The target was a 2'-5' RNA ligase family protein from Sphingobacterium: MANPKYGSLMFYPVVHNFKWREHISKVVDPGIEIELNFRPHITILYGFDNSVIDLEWLRIVVNNFVLNNPFSLHAEHVTTFDNNSAVVKIDIIDLNGNLTKLNDILQNEFECNIEYPVYLPHITIGRLLHASNIIEHKQVDVKEFGFCNLNEGIFRYYDGVKNIIDI

The starting design was a 73-residue minibinder: SLKEEAKELKAEFDSLNEDERIIFAQTIKLFARRVVRFGLENPGDPEAMKEVEEIYDLFLDIGERYIPPVDGY

Folding the sequences together gives this model.
């Protein structure tokens, strides 16, 4: 659930030969209402305080970090959560730790409200509109969806309400 | 067809100023839900899948800039 006080830094990887929409029926039953992102993203950090965030400084910190610390990510499974706002996601492994390291740096550099003490990176594909419709979790090897190239991407800041800003 | 409807929606979006585009993006979001439903109702149909992919490609820039991402944490 979005909170208008808090924003998120998102990473949108370049996705080649990943046919997730074509194969979504493997993890979502036909009668389930779902909303899909137009481009899958990884949330780097949720919880930035929108009232004080310095977006120019955020851009500097992020760009300096990634210049010297490229990500190395491995995708494993496409799965659904079973909670109040069920999401469809790709579980990923942060092979060189740089995704988690950026998350840590941002938490220390910016004023944030951290709801989840353990950072569990994943690619968000979409969500089920009615979480009560989830009967059974499904998990599918990402290879059933094709291949996902996670080496490059772009950063955007989402203010939790309407503004999506390039970083 | 859904693809024809998508092209009409994109043409309308492209004719709007920035403030109008922010509002109209909600219409595109709701249309995209219909496109996903169409795909889920036609599993394994390659023509249906191609149409879904073409529509999502048509709206990619709009979706990325004007439609709030679906949250996951």
């Amino acid at each position: 659930m979005a909170n208008p006080k808090y924003g998120s830094l998102m990473f949108y990887p370049v996705v080649h030969n990943f046919k997730w929409r074509e194969h979504i029926s493997k993890v979502v039953d036909p009668g389930i209402e779902i909303e899909l992102n137009f481009r899958p993203h990884i949330t780097i950090l949720y919880g930035f305080d929108n009232s004080v965030i310095d977006l120019e400084w955020l851009r500097i910190v992020v760009n300096n970090f990634v210049l010297n610390n490229p990500f190395s990510l491995h995708a494993e499974h496409v799965t659904t959560f079973d909670n109040n706002s069920a999401v469809v996601k790709i579980d990923i492994i942060d092979l060189n730790g740089n995704l988690t390291k950026l998350n840590d740096i941002l938490q220390n550099e910016f004023e944030c409200n951290i709801e989840y003490p353990v950072y569990l990176p994943h690619i968000t594909i979409g969500r089920l509109l009615h979480a009560s419709n989830i009967i059974e979790h499904k998990q599918v090897d990402v290879k059933e969806f094709g291949f996902c190239n996670l080496n490059e991407g772009i950063f955007r800041y989402y203010d939790g309400v309407k503004n999506i800003i390039d970083i | 067809s859904l693809k024809e409807e998508a092209k009409e929606l994109k043409a309308e979006f492209d004719s709007l100023n920035e403030d109008e585009r922010i509002i109209f993006a909600q219409t595109i979001k709701l249309f995209a839900r219909r496109v996903v439903r169409f795909g889920l109702e036609n599993p394994g149909d390659p023509e249906a899948m191609k149409e879904v992919e073409e529509i999502y490609d048509l709206f990619l820039d709009i979706g990325e800039r004007y439609i709030p991402p679906v949250d996951g944490y």

The site combined an exposed hydrophobic patch at the target's Leu36 and Phe38 with nearby charged residues, including Arg21, Glu33, Glu35, Arg39 and Arg156. The binder laid helices 2 and 3 across this surface, while its C-terminal tail ran past the target's Tyr158 toward Tyr116 and His122. All structures and binding outcomes here were computed, and none was measured. Each variant was built on the incumbent, the best design so far, and compared with it.

## Variant 1: helix 3 and the tail

With V52I, Y56M, I67N and Y73M, predicted affinity fell sharply. No reliable pose emerged. The binder's Tyr56 and Ile67 had both rested on the target's Phe38, and Tyr73 on its Tyr116. Losing two rings and a hydrophobic side chain plausibly weakened that packing, though no substitution could be blamed individually.

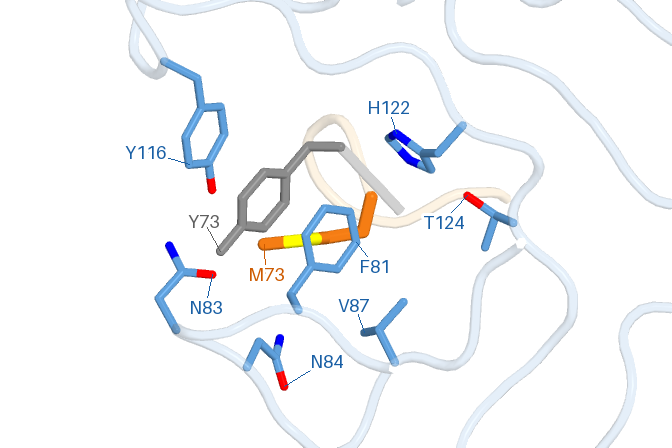
Y73M near the target's Tyr116 and His122, with the old side chain gray, the new one orange and target residues blue. Only one of the repeated predictions is pictured each time, with dashes for its possible hydrogen bonds; some don't hold up in repeat predictions, and the text doesn't count them.

## Variant 2: positions 33 and 73

Engineered into the incumbent, R33K and Y73Q preserved modelled binding. The binder's Lys33 lay against the target's Glu35 and Leu129 without arginine's salt bridge to Glu35. Gln73 only grazed the target, giving up the packing on Tyr116 and the backbone hydrogen bond to His122. Those interactions appeared dispensable, but the incumbent stayed.

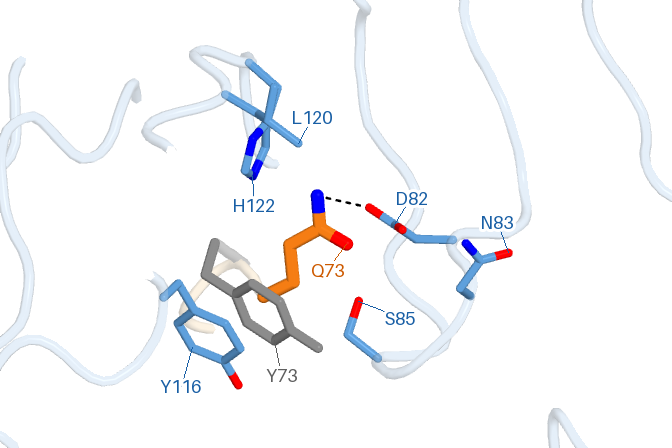
Y73Q beside the target's Asp82, Ser85, Tyr116 and His122.

## Variant 3: both helices and the tail

The expected effect of K29I, L60F, E64A and P68N on affinity was strongly detrimental. The complex could not be modelled with confidence. The substitutions removed the charges that paired binder Lys29 with target Glu35, and binder Glu64 with target Arg39 and Arg156. They also enlarged a side chain facing the target's Phe38 and replaced a proline on its Tyr158. Any of these could have contributed.

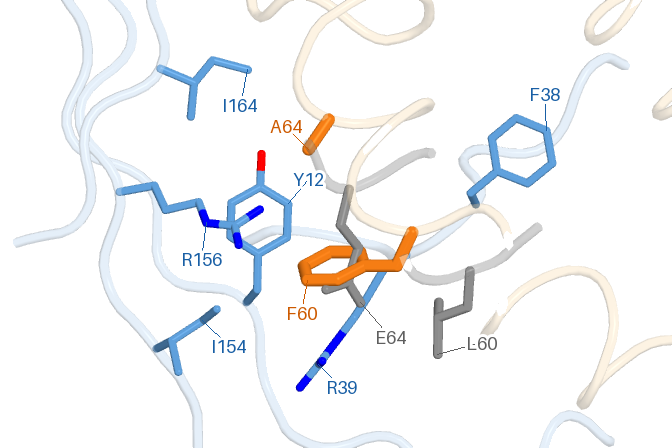
E64A and L60F near the target's Phe38, Arg39 and Arg156.

## Variant 4: positions 49, 65, 70 and 71

Given M49K, R65K, V70I and D71F, affinity was predicted to decrease. The binder's Met49 had touched the target's Glu22, and Val70 had nestled among its Glu35, Asn37, Gly126 and Arg127. Arg65 and Asp71 were peripheral. Extra bulk may have crowded the tail, but there was no trustworthy pose to confirm it.

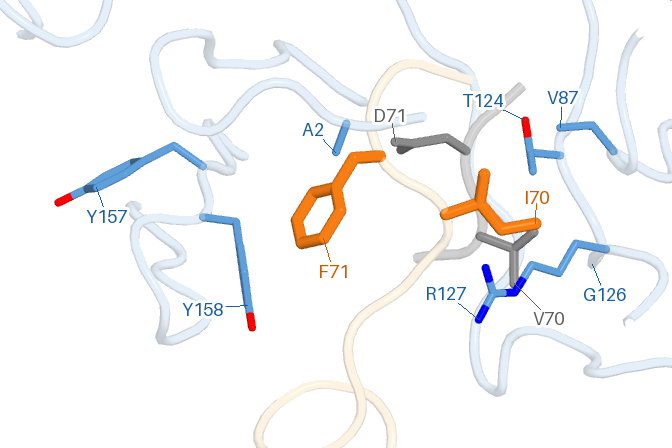
V70I and D71F near the target's Val87, Thr124, Gly126 and Arg127.

## Variant 5: two arginines

Introducing R33N and R65P loosened modelled binding. The binder's Asn33 scarcely reached the target's Glu35 and Leu129, both of which arginine had engaged. Pro65 removed a positive charge near the target's Arg156, but proline can distort a helix. Consistent with that, neighbouring contacts shifted, and the binder's Pro68 and Pro69 left the target's Tyr158.

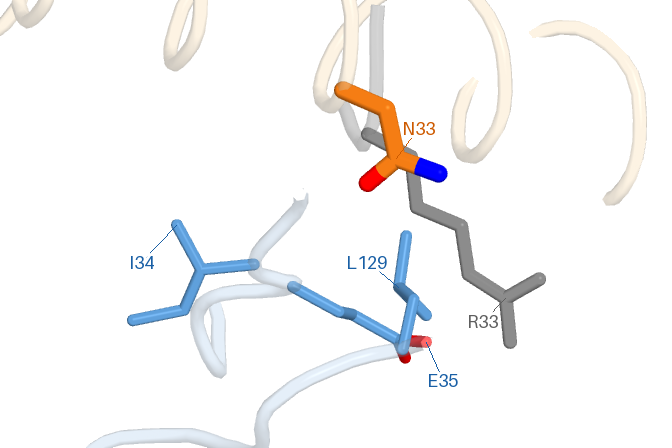
R33N facing the target's Ile34, Glu35 and Leu129.

## Variant 6: positions 59, 60, 63 and 71

F59A, L60K, G63S and D71P together were judged highly detrimental to computed affinity. No dependable pose was found. The binder's Phe59 and Leu60 had covered the target's Phe38, with Gly63 at its edge. Truncating one and charging the other probably spoiled that hydrophobic cover, although the serine and the tail proline may also have mattered.

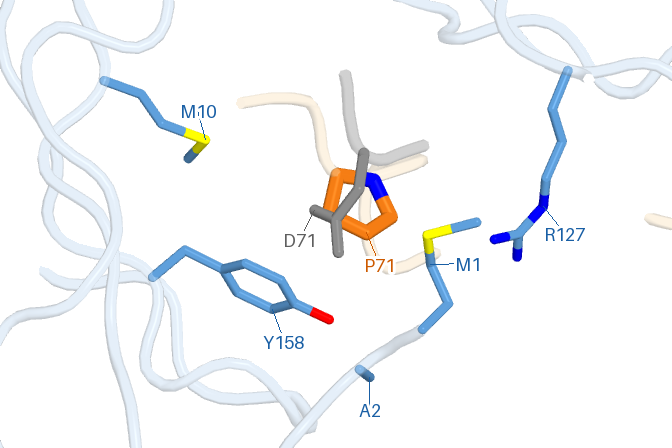
D71P near the target's Met1, Met10, Arg127 and Tyr158.

## Variant 7: positions 33, 53, 60 and 69

With R33Q, E53L, L60V and P69L, a large drop in affinity was predicted. The binding geometry became uncertain. The binder's Arg33 and Glu53 had formed salt bridges with the target's Glu35 and Arg21, respectively, which neutral replacements could not make. Valine also offered less reach toward the target's Phe38, and leucine replaced a rigid proline seated on its Met10 and Tyr158.

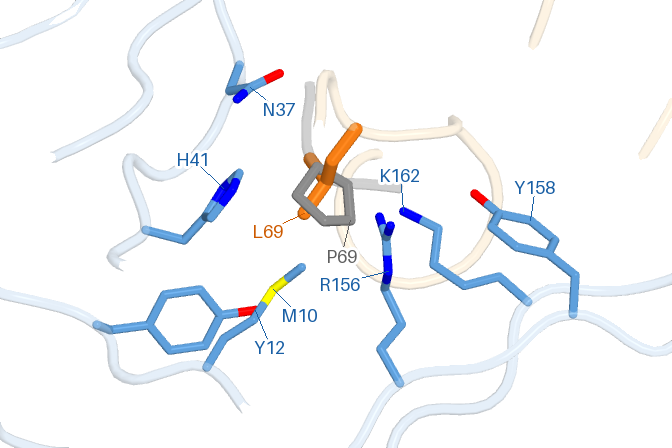
P69L among the target's Met10, Tyr12, His41 and Tyr158.

## Variant 8: position 65

Placed in the incumbent, R65Q left modelled binding about the same. The binder's Arg65 had sat close to the like-charged target Arg156, whereas glutamine merely brushed Lys162. Relieving that apparent repulsion brought no clear benefit, and the substitution was not kept.

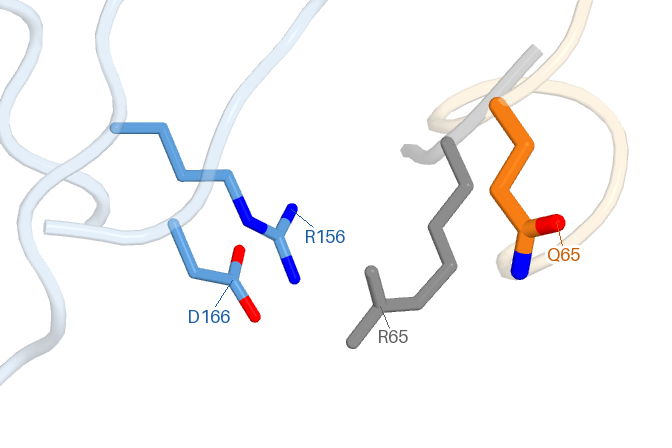
R65Q near the target's Arg156 and Asp166.

## Variant 9: early helix 3

The predicted effect of V52K and E53P was severely detrimental. No credible pose remained. The binder's Glu53 had paired with the target's Arg21, which Val52 only skimmed. The variant removed that acid, put a positive charge near the arginine and inserted a proline into the helix, all plausible liabilities.

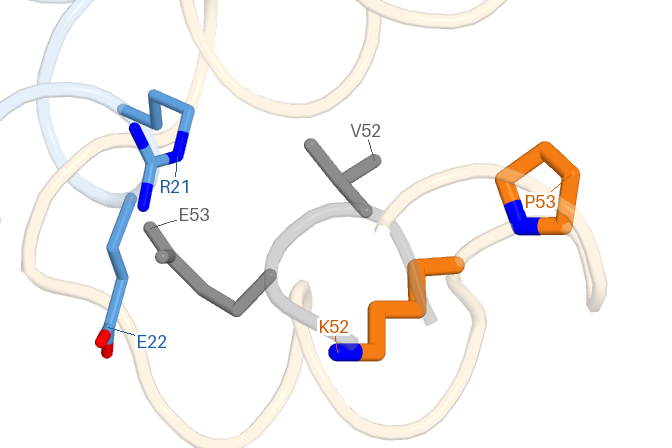
E53P and V52K near the target's Arg21 and Glu22, with the variant laid onto the earlier design's pose.

## Variant 10: positions 56 and 63

With Y56F and G63A, predicted affinity increased, and this variant became the incumbent. The binder's Phe56 retained tyrosine's contacts with the target's Arg21 and Phe38 and added Leu36. Ala63 rested on Phe38, which glycine had hardly reached, and alanine also suits a helix better. Fuller hydrophobic coverage was a likely explanation, though the credit could not be divided.

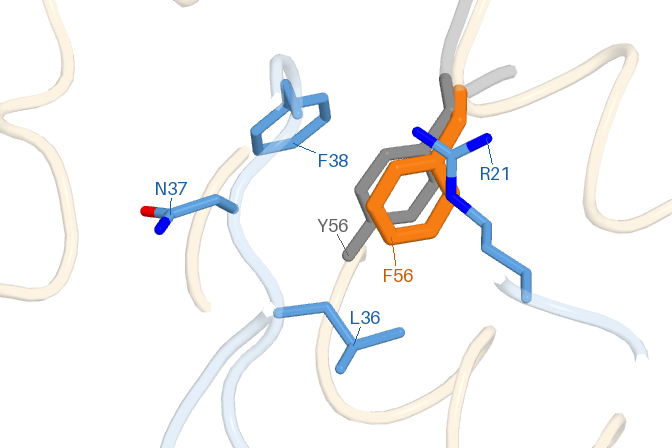
Y56F against the target's Arg21, Leu36 and Phe38.

## Variant 11: position 56 and the tail

Engineering in F56V, V70T, G72Y and Y73W greatly loosened predicted binding. The variant had no convincing pose. Valine removed the binder ring spanning the target's Arg21, Leu36 and Phe38. In the tail, threonine made a packed position more polar, while bulkier residues at 72 and 73 may have been hard to accommodate near the target's His41 and Tyr46.

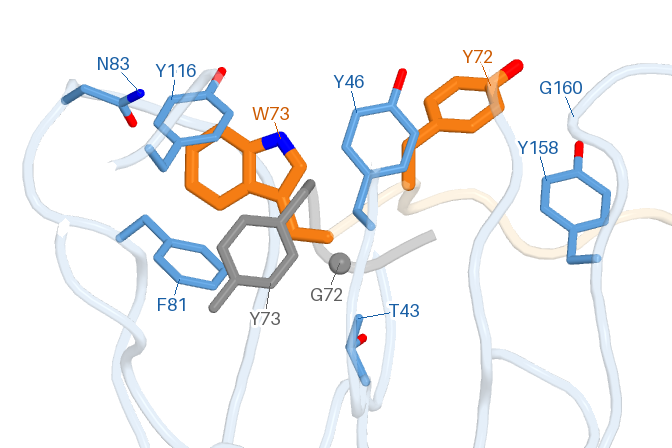
Y73W and G72Y near the target's Thr43, Tyr46, Phe81 and Tyr116.

## Variant 12: position 33

The computed effect of R33I on affinity was beneficial, and it was carried forward. The binder's Ile33 kept the contact with the target's Leu129 while giving up the salt bridge to Glu35. A compact hydrophobic side chain apparently suited that leucine better than a long, charged one.

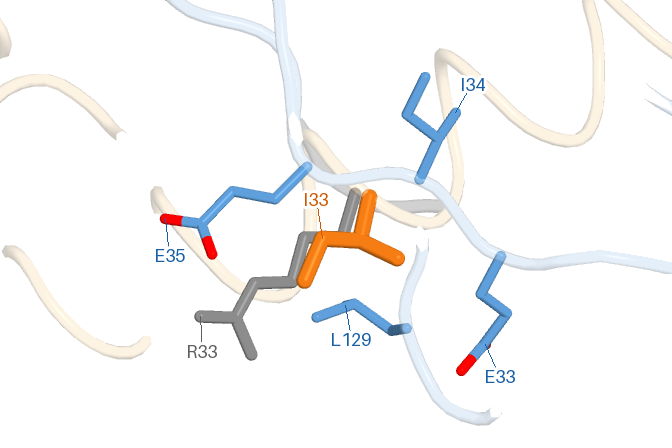
R33I beside the target's Glu33, Glu35 and Leu129.

## Variant 13: positions 32 and 36

With A32S and V36A, affinity was predicted to rise again, giving a new incumbent. The binder's Ser32 still met the target's Phe38, and Ala36 kept Leu36 but lost valine's contact with Ile34. Elsewhere, binder Leu60 gained target Arg39, and binder Lys29 lost its salt bridge to Glu35. These contacts did not readily explain the gain.

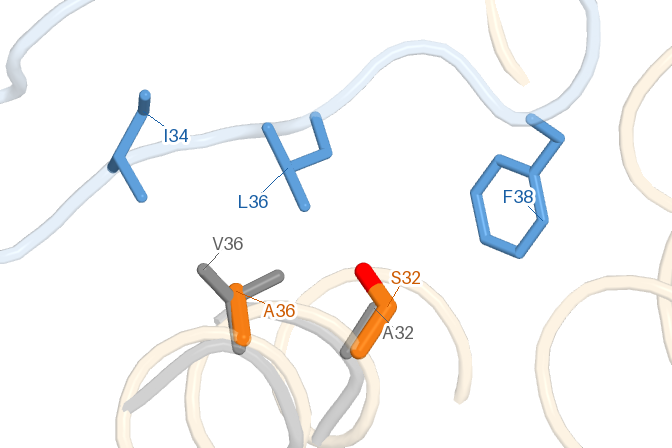
V36A and A32S facing the target's Ile34, Leu36 and Phe38.

## Variant 14: position 33 again

Built into the incumbent, I33V preserved predicted binding. The binder's valine touched the same target residues as isoleucine now did: Glu33, Glu35 and Leu129. Either branched hydrophobic residue seemed adequate, and Ile33 was retained.

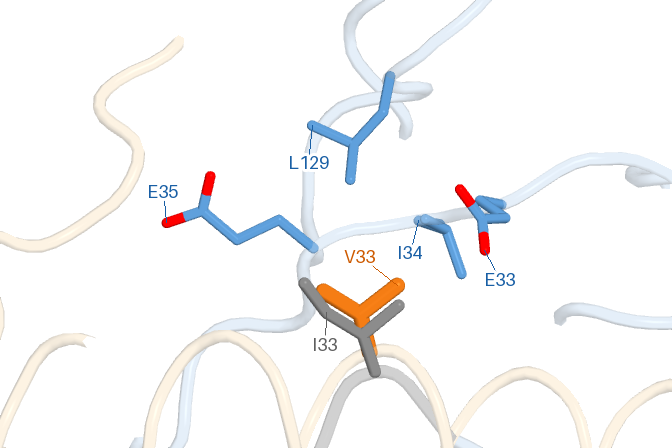
I33V beside the target's Glu33, Glu35 and Leu129.

## Variant 15: positions 36 and 37

The modelled effect of A36E and R37E was strongly detrimental. The binder could no longer be placed reliably. One new acid replaced the alanine on the target's hydrophobic Leu36, and the other reversed the charge that had paired with its Glu33. Burial of charge and repulsion were both reasonable suspects.

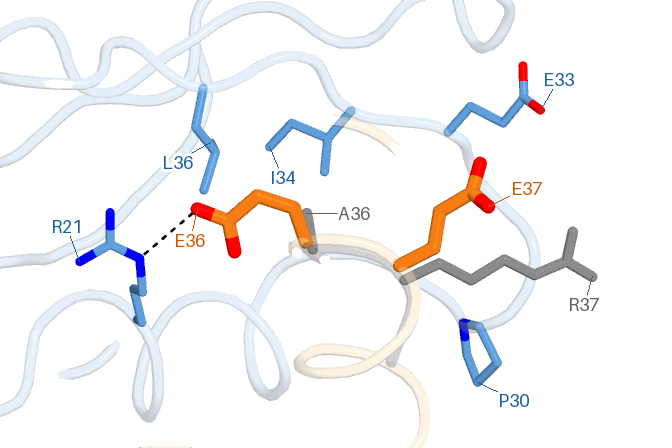
A36E and R37E near the target's Glu33, Ile34 and Leu36.

## Variant 16: positions 29, 56, 64 and 73

With K29R, F56Y, E64D and Y73F, expected affinity increased, and all were carried forward. The binder's Arg29 restored the salt bridge to the target's Glu35. Asp64 kept the bridges to Arg39 and Arg156 and also packed against Arg39, while Tyr56 matched phenylalanine's contacts. Phe73 lay on the target's Tyr46 instead of Tyr116, and binder Asp71 gained a backbone hydrogen bond to Arg127. Better charge pairing may have helped, but no substitution was isolated.

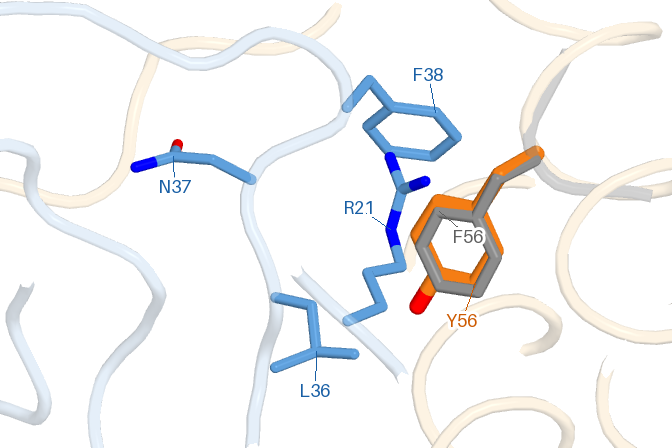
F56Y against the target's Arg21, Leu36 and Phe38.

## Variant 17: position 63

Introducing A63V loosened modelled binding, so Ala63 stayed. Both side chains touched the target's Phe38. With valine, the binder gained contacts at Leu60 and Phe73, but its Gly72 lost a backbone hydrogen bond to the target's His122. Valine's extra bulk and poorer helix propensity may have unsettled the fit.

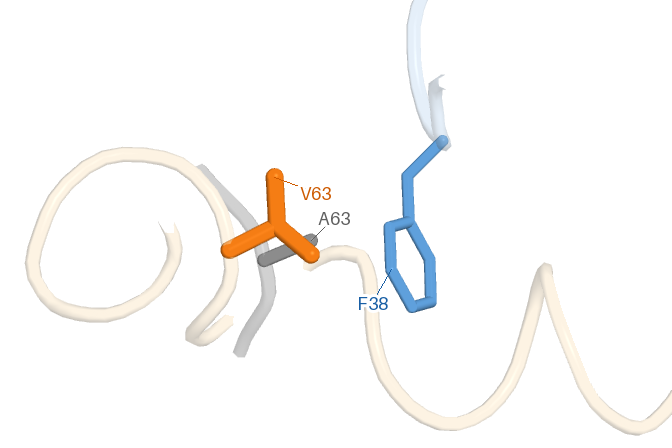
A63V against the target's Phe38.

## The final design and the target's preferences

Variant 16 was the best overall, with a confidently modelled interface and far better predicted binding than the start. It carried K29R, A32S, R33I, V36A, G63A, E64D and Y73F.

Its sequence was: SLKEEAKELKAEFDSLNEDERIIFAQTIRLFSIRVARFGLENPGDPEAMKEVEEIYDLFLDIADRYIPPVDGF

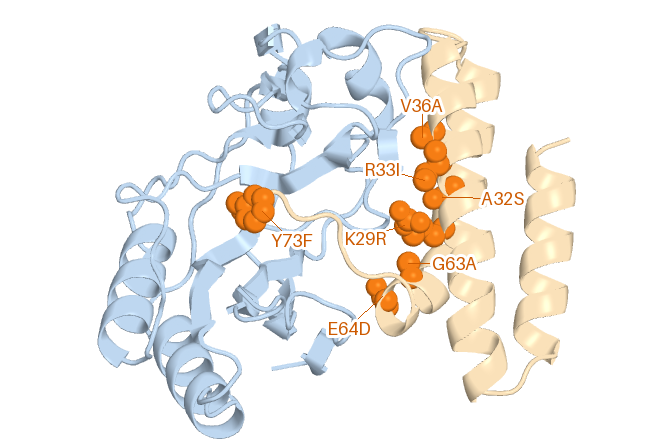
The final complex, with the target pale blue, the binder pale orange and the side chains that differ from the start as orange spheres.

The predictions favored hydrophobic cover of the target's Leu36 and Phe38, supplied by an aromatic residue at binder position 56, together with Phe59, Leu60 and Ile67. Small residues suited binder positions 32, 36 and 63, and isoleucine or valine suited position 33, beside the target's Leu129.

Around that core, the favored designs paired binder Arg29 with target Glu35, Arg37 with Glu33, Glu53 with Arg21, and an acid at 64 with Arg39 and Arg156. The binder's tail rested Pro68 and Pro69 on the target's Tyr158 and made backbone hydrogen bonds through residues 70 to 72. Binder positions 65 and 73 tolerated glutamine.

The predictions disfavored valine at binder position 63. They also argued against charges on the hydrophobic patch, loss or reversal of the rim's charge pairs, prolines in helix 3 and added bulk at tail positions 69 to 72, although those warnings came from combined substitutions and were less certain.